# Nanobody variants against a bacterial four helix bundle protein

The target is a bacterial four helix bundle protein: MDKWIIGLMENIDAIDITNNGRGGKMTEYTRRRNKNRGYMTLRVWHKAIDLYKLVCKIVYADNKIEFKLRAQIADAAQSISSNISEGYSRRSINEYIQHVYISLGSLSETLSRAIAFKAAGQISEEQFEQLDVLHYEVENHAWRLLESLEKKRDEGTWVTRASDDMEKYHPKEDPTIQKSINRPIQ

The starting nanobody, numbered sequentially like the target, is: QVQLVESGGGLVQPGGSLRLSCAASGSTFNIILMGWYRQAPGEQRESVASMYTNRRTRYADSVKGRFTISRDNAKNTVALQMNSLKPEDTAVYYCHAVQANSRRAPDYWGQGTQVTVSS

Structure prediction before any mutation:
């Protein structure tokens, strides 16, 4: 029985250990492993890479999309996975959560741009359906990641992964908990 | 840029109720999260309740069962129904929102509204 399934919310490796034990997919991109590469155990990261591949396959095919617009949707799609991996390496859970928000924003941008291409007849209904199904799956995984992180922050149970430091998260000691990193300057 | 305006604070006796409201205005596209924080004198600001665009909610343990958050995604408004209020709920309550795109996810804060629970 997996410990995280039975409600052990403090175990930073519960999902990672289980997935590493099963997954040739966890190592398909590289044979090197360390704790800094732990984002490669996240289902959402793999699905975001798959979404990027699909976006590129569709928009760089033979169609009437201007090259600038192809690059823009590809950039938005790539930002989904890149922000998950960047957030994973942060010391502060608030910074990690911030990057997951950016991934959700990138998901919204990717879908909106794809809808515009469909509406303009630049991608087929079948191509859009494939993208929409995978995008929906990635979005749901990103939401679950965000909810898990915010629950751990609220409970004080998150342990940083970025430095091999196994400390529990301490909300009163997090410099970002009392203010926005993007609060307007008056 | 997004502005948040709260209303509904005030003085109430223990066991009473208040309803806080907050509206977002300005460039309000893709506000992924809206919610409430509170800060008592000498304390750190803490999360009270929040709701995502997918309607999932989070509550602080100290308010579960007493407070209810609701949100209108189309109007970018959020409300907090606070029942069975206790003296320890006394604080300034801040509306909070997170807006995201592929580059940034800035958050925004209201000016705060005082809630006082006292006889």
């Amino acid at each position: 029985m997996d410990k995280w399934i039975i409600g052990l919310m403090e175990n930073i490796d519960a999902i990672d250990i289980t997935n590493n034990g099963r997954g040739g997919k966890m190592t398909e991109y590289t044979r090197r492993r360390n704790k800094n590469r732990g984002y490669m155990t996240l289902r959402v990261w793999h699905k975001a890479i798959d979404l990027y591949k699909l976006v590129c396959k569709i928009v760089y095919a033979d169609n009437k999309i201007e090259f600038k617009l192809r690059a823009q949707i590809a950039d938005a799609a790539q930002s989904i996975s890149s922000n998950i991996s960047e957030g994973y390496s942060r010391r502060s859970i608030n910074e990690y959560i911030q990057h997951v928000y950016i991934s959700l924003g990138s998901l919204s941008e990717t879908l909106s741009r794809a809808i515009a291409f469909k509406a303009a007849g630049q991608i087929s209904e079948e191509q859009f359906e494939q993208l929409d199904v995978l995008h929906y799956e990635v979005e749901n995984h990103a939401w679950r990641l965000l909810e898990s992180l915010e629950k751990k922050r609220d409970e004080g149970t998150w342990v940083t992964r970025a430095s091999d430091d196994m400390e529990k998260y301490h909300p009163k000691e997090d410099p970002t908990i009392q203010k926005s990193i993007n609060r307007p300057i008056q | 840029q997004v502005q948040l305006v709260e209303s509904g604070g005030g003085l109430v006796q223990p066991g009473g109720s208040l309803r806080l409201s907050c509206a977002a205005s300005g460039s309000t596209f893709n506000i992924i999260l809206m919610g409430w924080y509170r800060q008592a004198p000498g304390e750190q600001r803490e999360s009270v309740a929040s709701m995502y665009t997918n309607r999932r909610t989070r509550y602080a343990d100290s308010v579960k069962g007493r407070f209810t958050i609701s949100r209108d995604n189309a109007k970018n408004t959020v409300a907090l129904q606070m029942n069975s209020l206790k003296p320890e709920d006394t604080a300034v309550y801040y509306c909070h929102a997170v807006q995201a795109n592929s580059r940034r996810a800035p958050d925004y804060w209201g000016q705060g509204t005082q809630v006082t629970v006292s006889s």

None of these binders has been made or assayed, and all structures and binding effects are computed predictions.

## N30I and Y52R

The N30I/Y52R candidate is predicted to associate far less readily than the starting design. Originally, Tyr52 in the binder's CDR2 loop rests against target Trp143, Leu146 and Glu147 and hydrogen-bonds to Glu150, while CDR1 residue Asn30 only grazes the target. Arginine may suit this partly hydrophobic patch poorly, but no reliable complex emerges to show it.

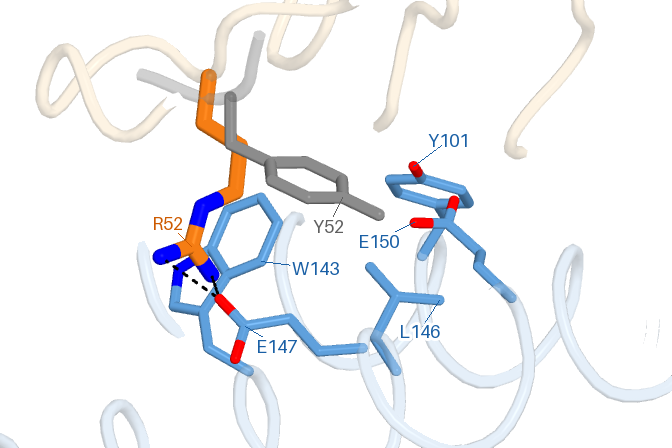
Y52R near target Trp143, Leu146 and Glu150, with the old side chain gray, the new one orange and target residues blue. Each close-up shows one of several predicted models, with close polar atoms joined by dashes; the discussion ignores those that don't recur across predictions.

## Y52F, T53S and D107N

Y52F, T53S and D107N together appear to improve predicted binding greatly. Binder Phe52 keeps the ring contacts without the bond to target Glu150, and Ser53 stays peripheral. In CDR3, neutral Asn107 gains a hydrogen bond to target Gln98, and elsewhere binder Asn30 gains one to target Ser108. These bonds may contribute, though no swap is isolated. This candidate becomes the working design.

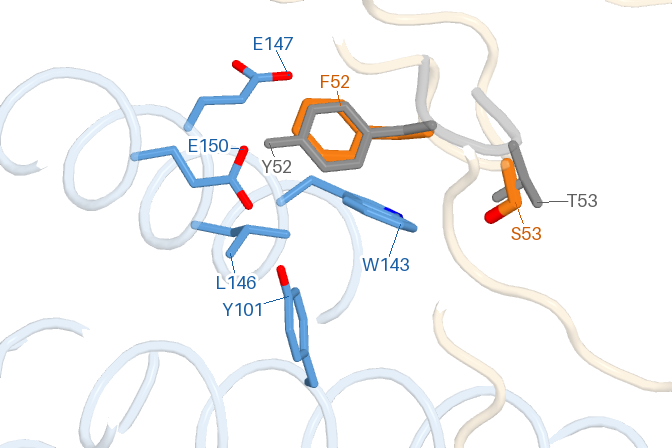
Y52F and T53S beside target Trp143, Leu146 and Glu147.

## N30I and S53N

Predicted binding under N30I and S53N is severely impaired. Isoleucine cannot reproduce binder Asn30's hydrogen bond to target Ser108, and asparagine adds bulk near target Trp143. With no dependable model of the complex, the cause remains open.

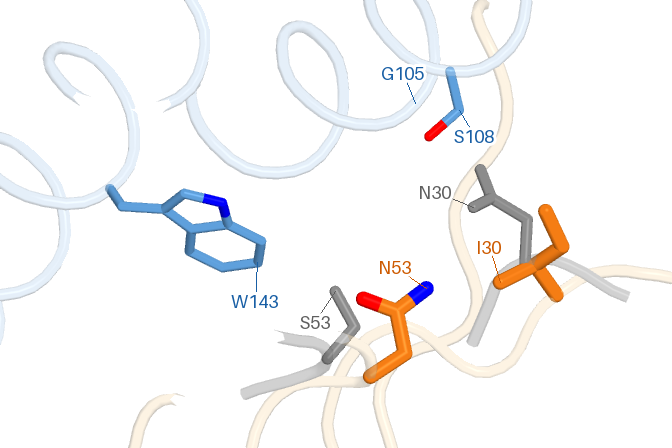
N30I and S53N with target Gly105, Ser108 and Trp143.

## N30Q, N54V and R56T

With N30Q, N54V and R56T, predicted binding goes down. Binder Gln30 misses the bond to target Ser108, and Val54 gives up Asn54's contact with target Trp143. Thr56 meets that tryptophan and removes a like-charge pairing with target Arg144, but forfeits the salt bridge to Glu147. The nanobody also shifts, so the loss cannot be localized.

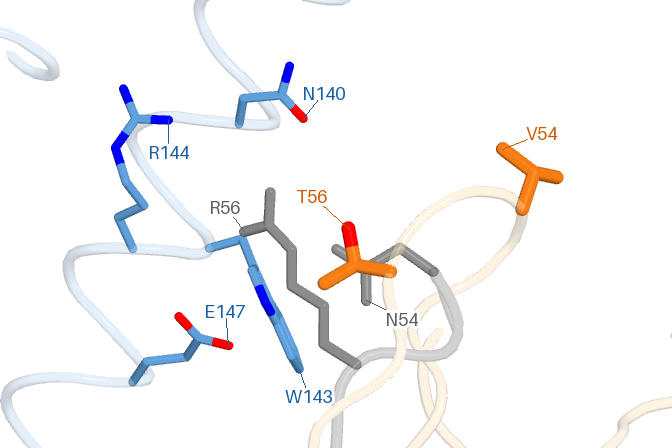
R56T and N54V near target Trp143, Arg144 and Glu147.

## F29S and N30G

The F29S/N30G candidate is expected to associate more readily than the working design, and replaces it. Binder position 29 makes no lasting target contact before or after, and Gly30 abandons the hydrogen bond to target Ser108, which is evidently dispensable. The contacts do not explain the gain; smaller residues may let CDR1 settle more comfortably.

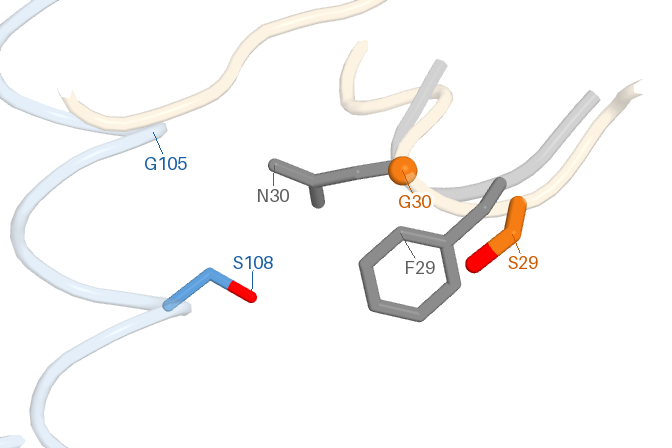
N30G and F29S near target Gly105 and Ser108.

## R58K and A105H

R58K with A105H appears to impair modelled binding severely, leaving no trustworthy complex. In the working design, CDR2 residue Arg58 forms salt bridges with target Glu150 and Asp154. Ala105 in CDR3 nestles against target Tyr101 and Ile102, its backbone bonded to Gln98. Lysine keeps the charge but may bridge both carboxylates less well, and histidine may crowd the alanine's site.

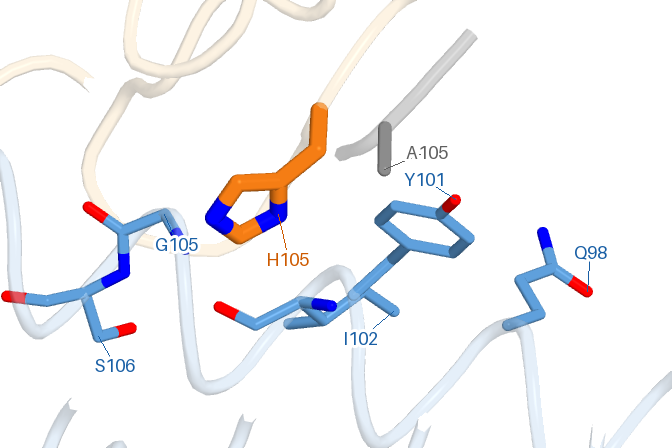
A105H beside target Gln98, Tyr101 and Ile102.

## L33G and A105L

Computed binding under L33G and A105L is also heavily impaired, and the binder's placement is uncertain. Glycine removes the CDR1 side chain that lies against target Tyr101, while leucine enlarges the binder's Ala105 next to the same ring. Both larger replacements at 105 accompany steep losses, suggesting limited room, although neither is made alone.

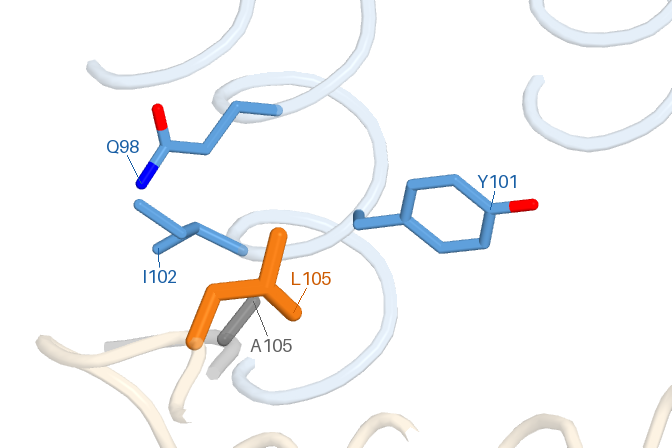
A105L beside target Gln98, Tyr101 and Ile102.

## S50Y and R58G

With S50Y and R58G, expected binding drops sharply. Binder Tyr50 leans on target Glu150, which serine only brushed, but Gly58 loses both salt bridges and the contact with target Lys151. An uncharged ring seems a poor substitute for a cation over this acidic stretch.

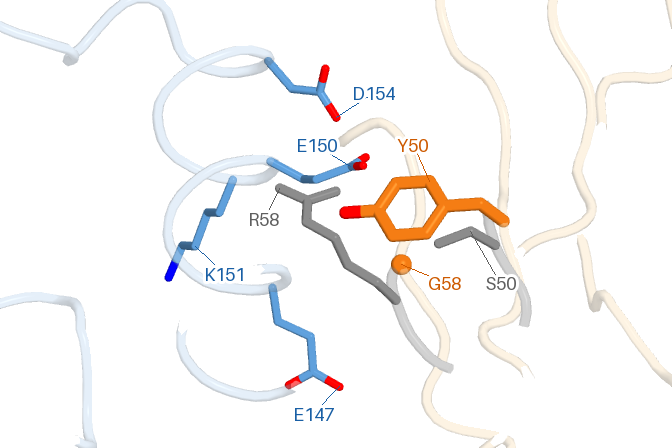
R58G and S50Y facing target Glu150, Lys151 and Asp154.

## S53R and N101R

The S53R/N101R candidate is predicted to associate far less readily than the working design. Binder Ser53 has no persistent contact beforehand, and Asn101 in CDR3 only skims target Ile102, Gly105 and Ser106. Long, charged side chains may be hard to accommodate here, but the complex is too uncertain to tell.

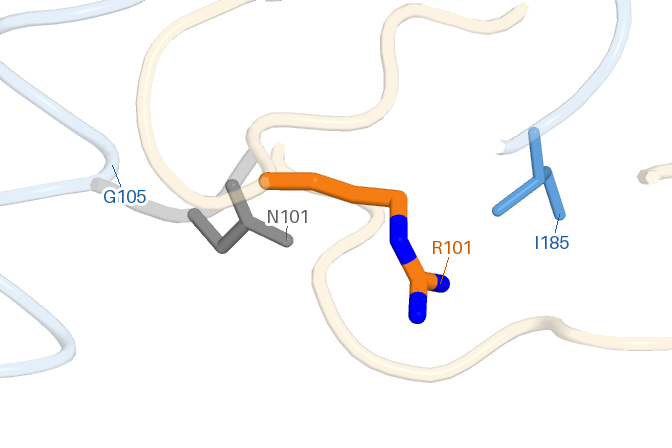
N101R near target Gly105 and Ile185.

## S102R and P106I

S102R and P106I appear to have little net effect on predicted binding, and are not retained. Binder Ser102 sits against target Ser106 and hydrogen-bonds to Glu109. Arginine forms salt bridges with target Asp75 and Glu109, but also approaches the positively charged Arg113. Binder Ile106 makes no lasting contact, and Ala105 loses touch with target Ile102. These costs may offset the added bonds.

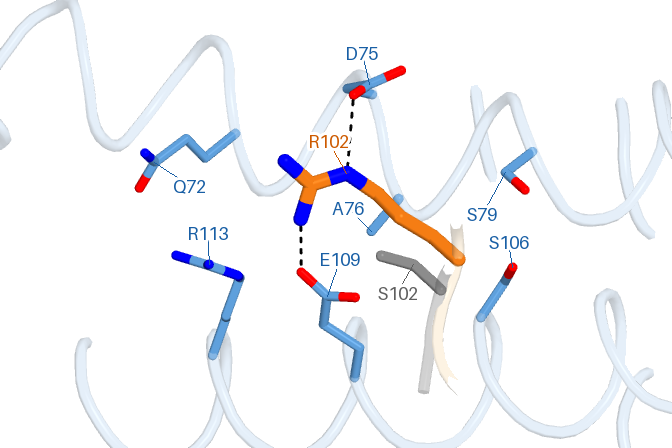
S102R among target Asp75, Ser106, Glu109 and Arg113.

## A100L and N107Y

Modelled binding under A100L and N107Y is greatly impaired. The binder's Leu100 reaches target Ile102 and Gly105, and its Tyr107 trades the hydrogen bond to Gln98 for contact with target Tyr101. The nanobody shifts, with CDR2 engaging target Glu139 and Arg58 losing its bridge to target Asp154. Extra bulk in CDR3 may therefore disturb distant contacts.

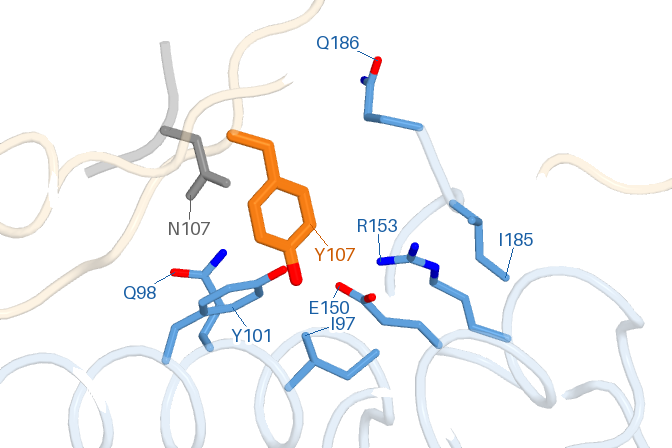
N107Y near target Gln98 and Tyr101.

## T57K and R58L

With T57K and R58L, predicted binding declines. Binder position 57 remains marginal beside target Glu147. Leu58 preserves the packing against target Glu150 and Lys151 but cannot form the salt bridges. The loss is milder than in the Gly58 candidate, consistent with roles for both packing and charge, although the accompanying swaps differ.

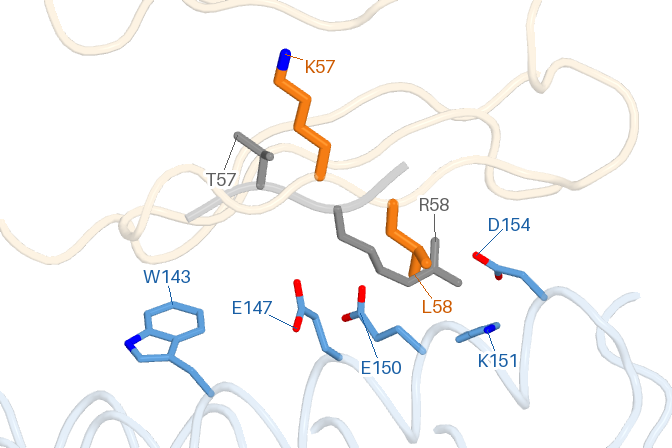
R58L and T57K near target Glu147, Glu150, Lys151 and Asp154.

## N101V and S102L

The N101V/S102L candidate is computed to associate far less readily than the working design. Neither new CDR3 residue keeps a stable contact, so binder position 102 loses both target Ser106 and its hydrogen bond to Glu109. Since the Arg102 candidate is tolerated, missing polarity is a likelier explanation than size.

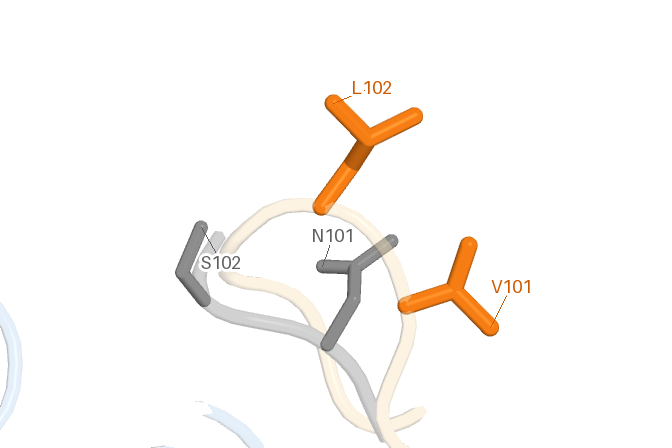
S102L and N101V, with the old binder laid onto the new pose and no target residue close enough to draw.

## I32T and S102L

I32T with S102L appears to weaken predicted binding drastically, and yields no credible complex. Threonine makes CDR1 more polar where Ile32 meets target Tyr101 and Leu104. Binder Leu102 again cannot offer a side-chain hydrogen bond to target Glu109, and its recurrence in a poor candidate leaves the cost of I32T unclear.

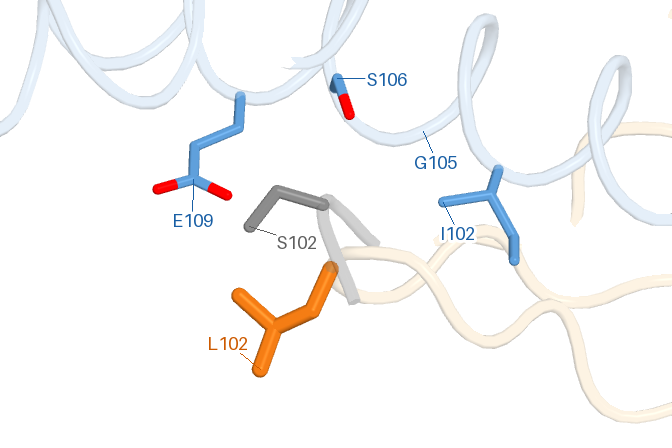
S102L beside target Ser106 and Glu109, with the variant laid onto the working design's pose.

## R104T and N107M

Expected binding under R104T and N107M is strongly impaired. Binder position 104 only grazes target Ile102 in either form, while Met107 loses the hydrogen bond to target Gln98 and merely brushes Tyr101. The Tyr107 candidate loses the same bond, which strengthens the inference that it matters.

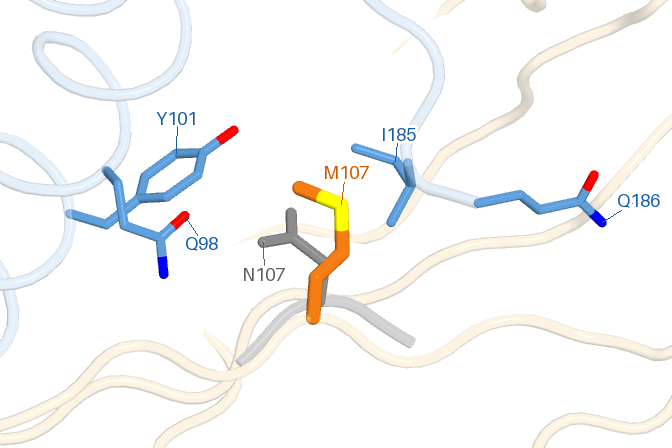
N107M near target Gln98 and Tyr101.

## F52Y and P106D

With F52Y and P106D, predicted binding goes up, and both swaps are kept. Binder Phe52 by now rests only on target Trp143, whereas the restored tyrosine also reaches Leu146, without recovering its original bond to Glu150. Binder Asp106, like the proline, lies just within reach of target Gln98. Broader ring contact may help, but a CDR3 backbone freed of proline could also contribute.

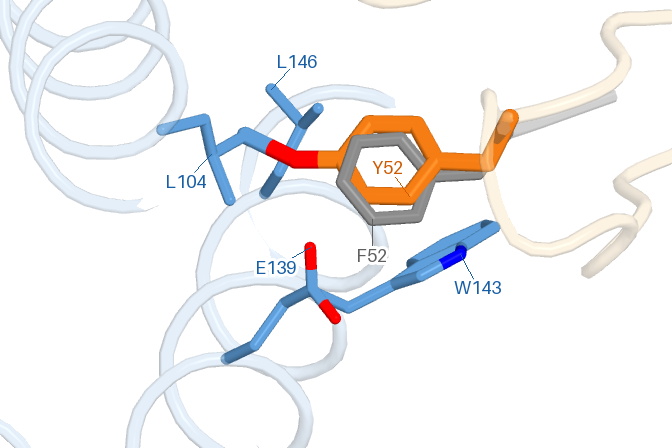
F52Y beside target Trp143 and Leu146.

## The resulting design

The best design carries F29S, N30G, T53S, P106D and D107N, with position 52 back at tyrosine. It is predicted to bind far better than the starting nanobody, through a confidently modelled interface.

Its sequence is: QVQLVESGGGLVQPGGSLRLSCAASGSTSGIILMGWYRQAPGEQRESVASMYSNRRTRYADSVKGRFTISRDNAKNTVALQMNSLKPEDTAVYYCHAVQANSRRADNYWGQGTQVTVSS

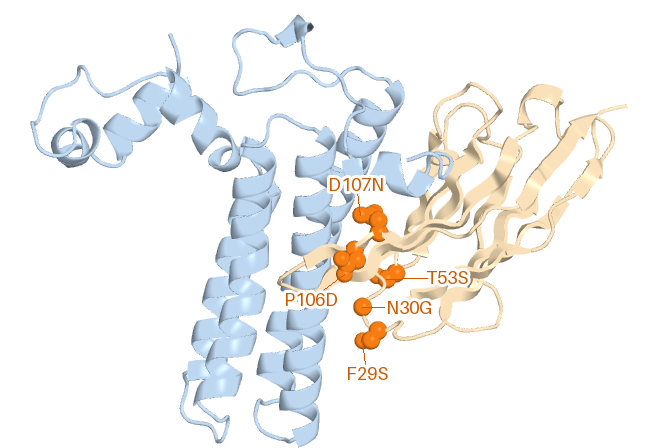
The whole complex, with the target pale blue, the binder pale orange and side chains that differ from the start as orange spheres.

## What the target asks of a binder

The predictions favor hydrophobic cover for two patches on the target's helices. Binder Ile32, Leu33, Val98 and a small Ala105 gather around target Tyr101, while an aromatic residue at binder position 52, supported by Asn54 and Arg56, covers target Trp143.

They also favor specific polar partners: binder Arg58 for target Glu150 and Asp154, a hydrogen-bond donor at binder position 102 for target Glu109, and binder Asn107 with the Ala105 backbone for target Gln98. In the framework, Tyr37 bonds to target Arg153 and Arg45 touches target Ile181, though neither is varied. Small residues suit binder positions 29 and 30.

Because the swaps come in groups, these preferences remain inferences. The predictions argue against enlarging the binder's Ala105, stripping side chains from the hydrophobic patches, or replacing its Arg58, Ser102 or Asn107 with nonpolar residues. Added contacts alone do not ensure better predicted binding, particularly when they displace existing ones.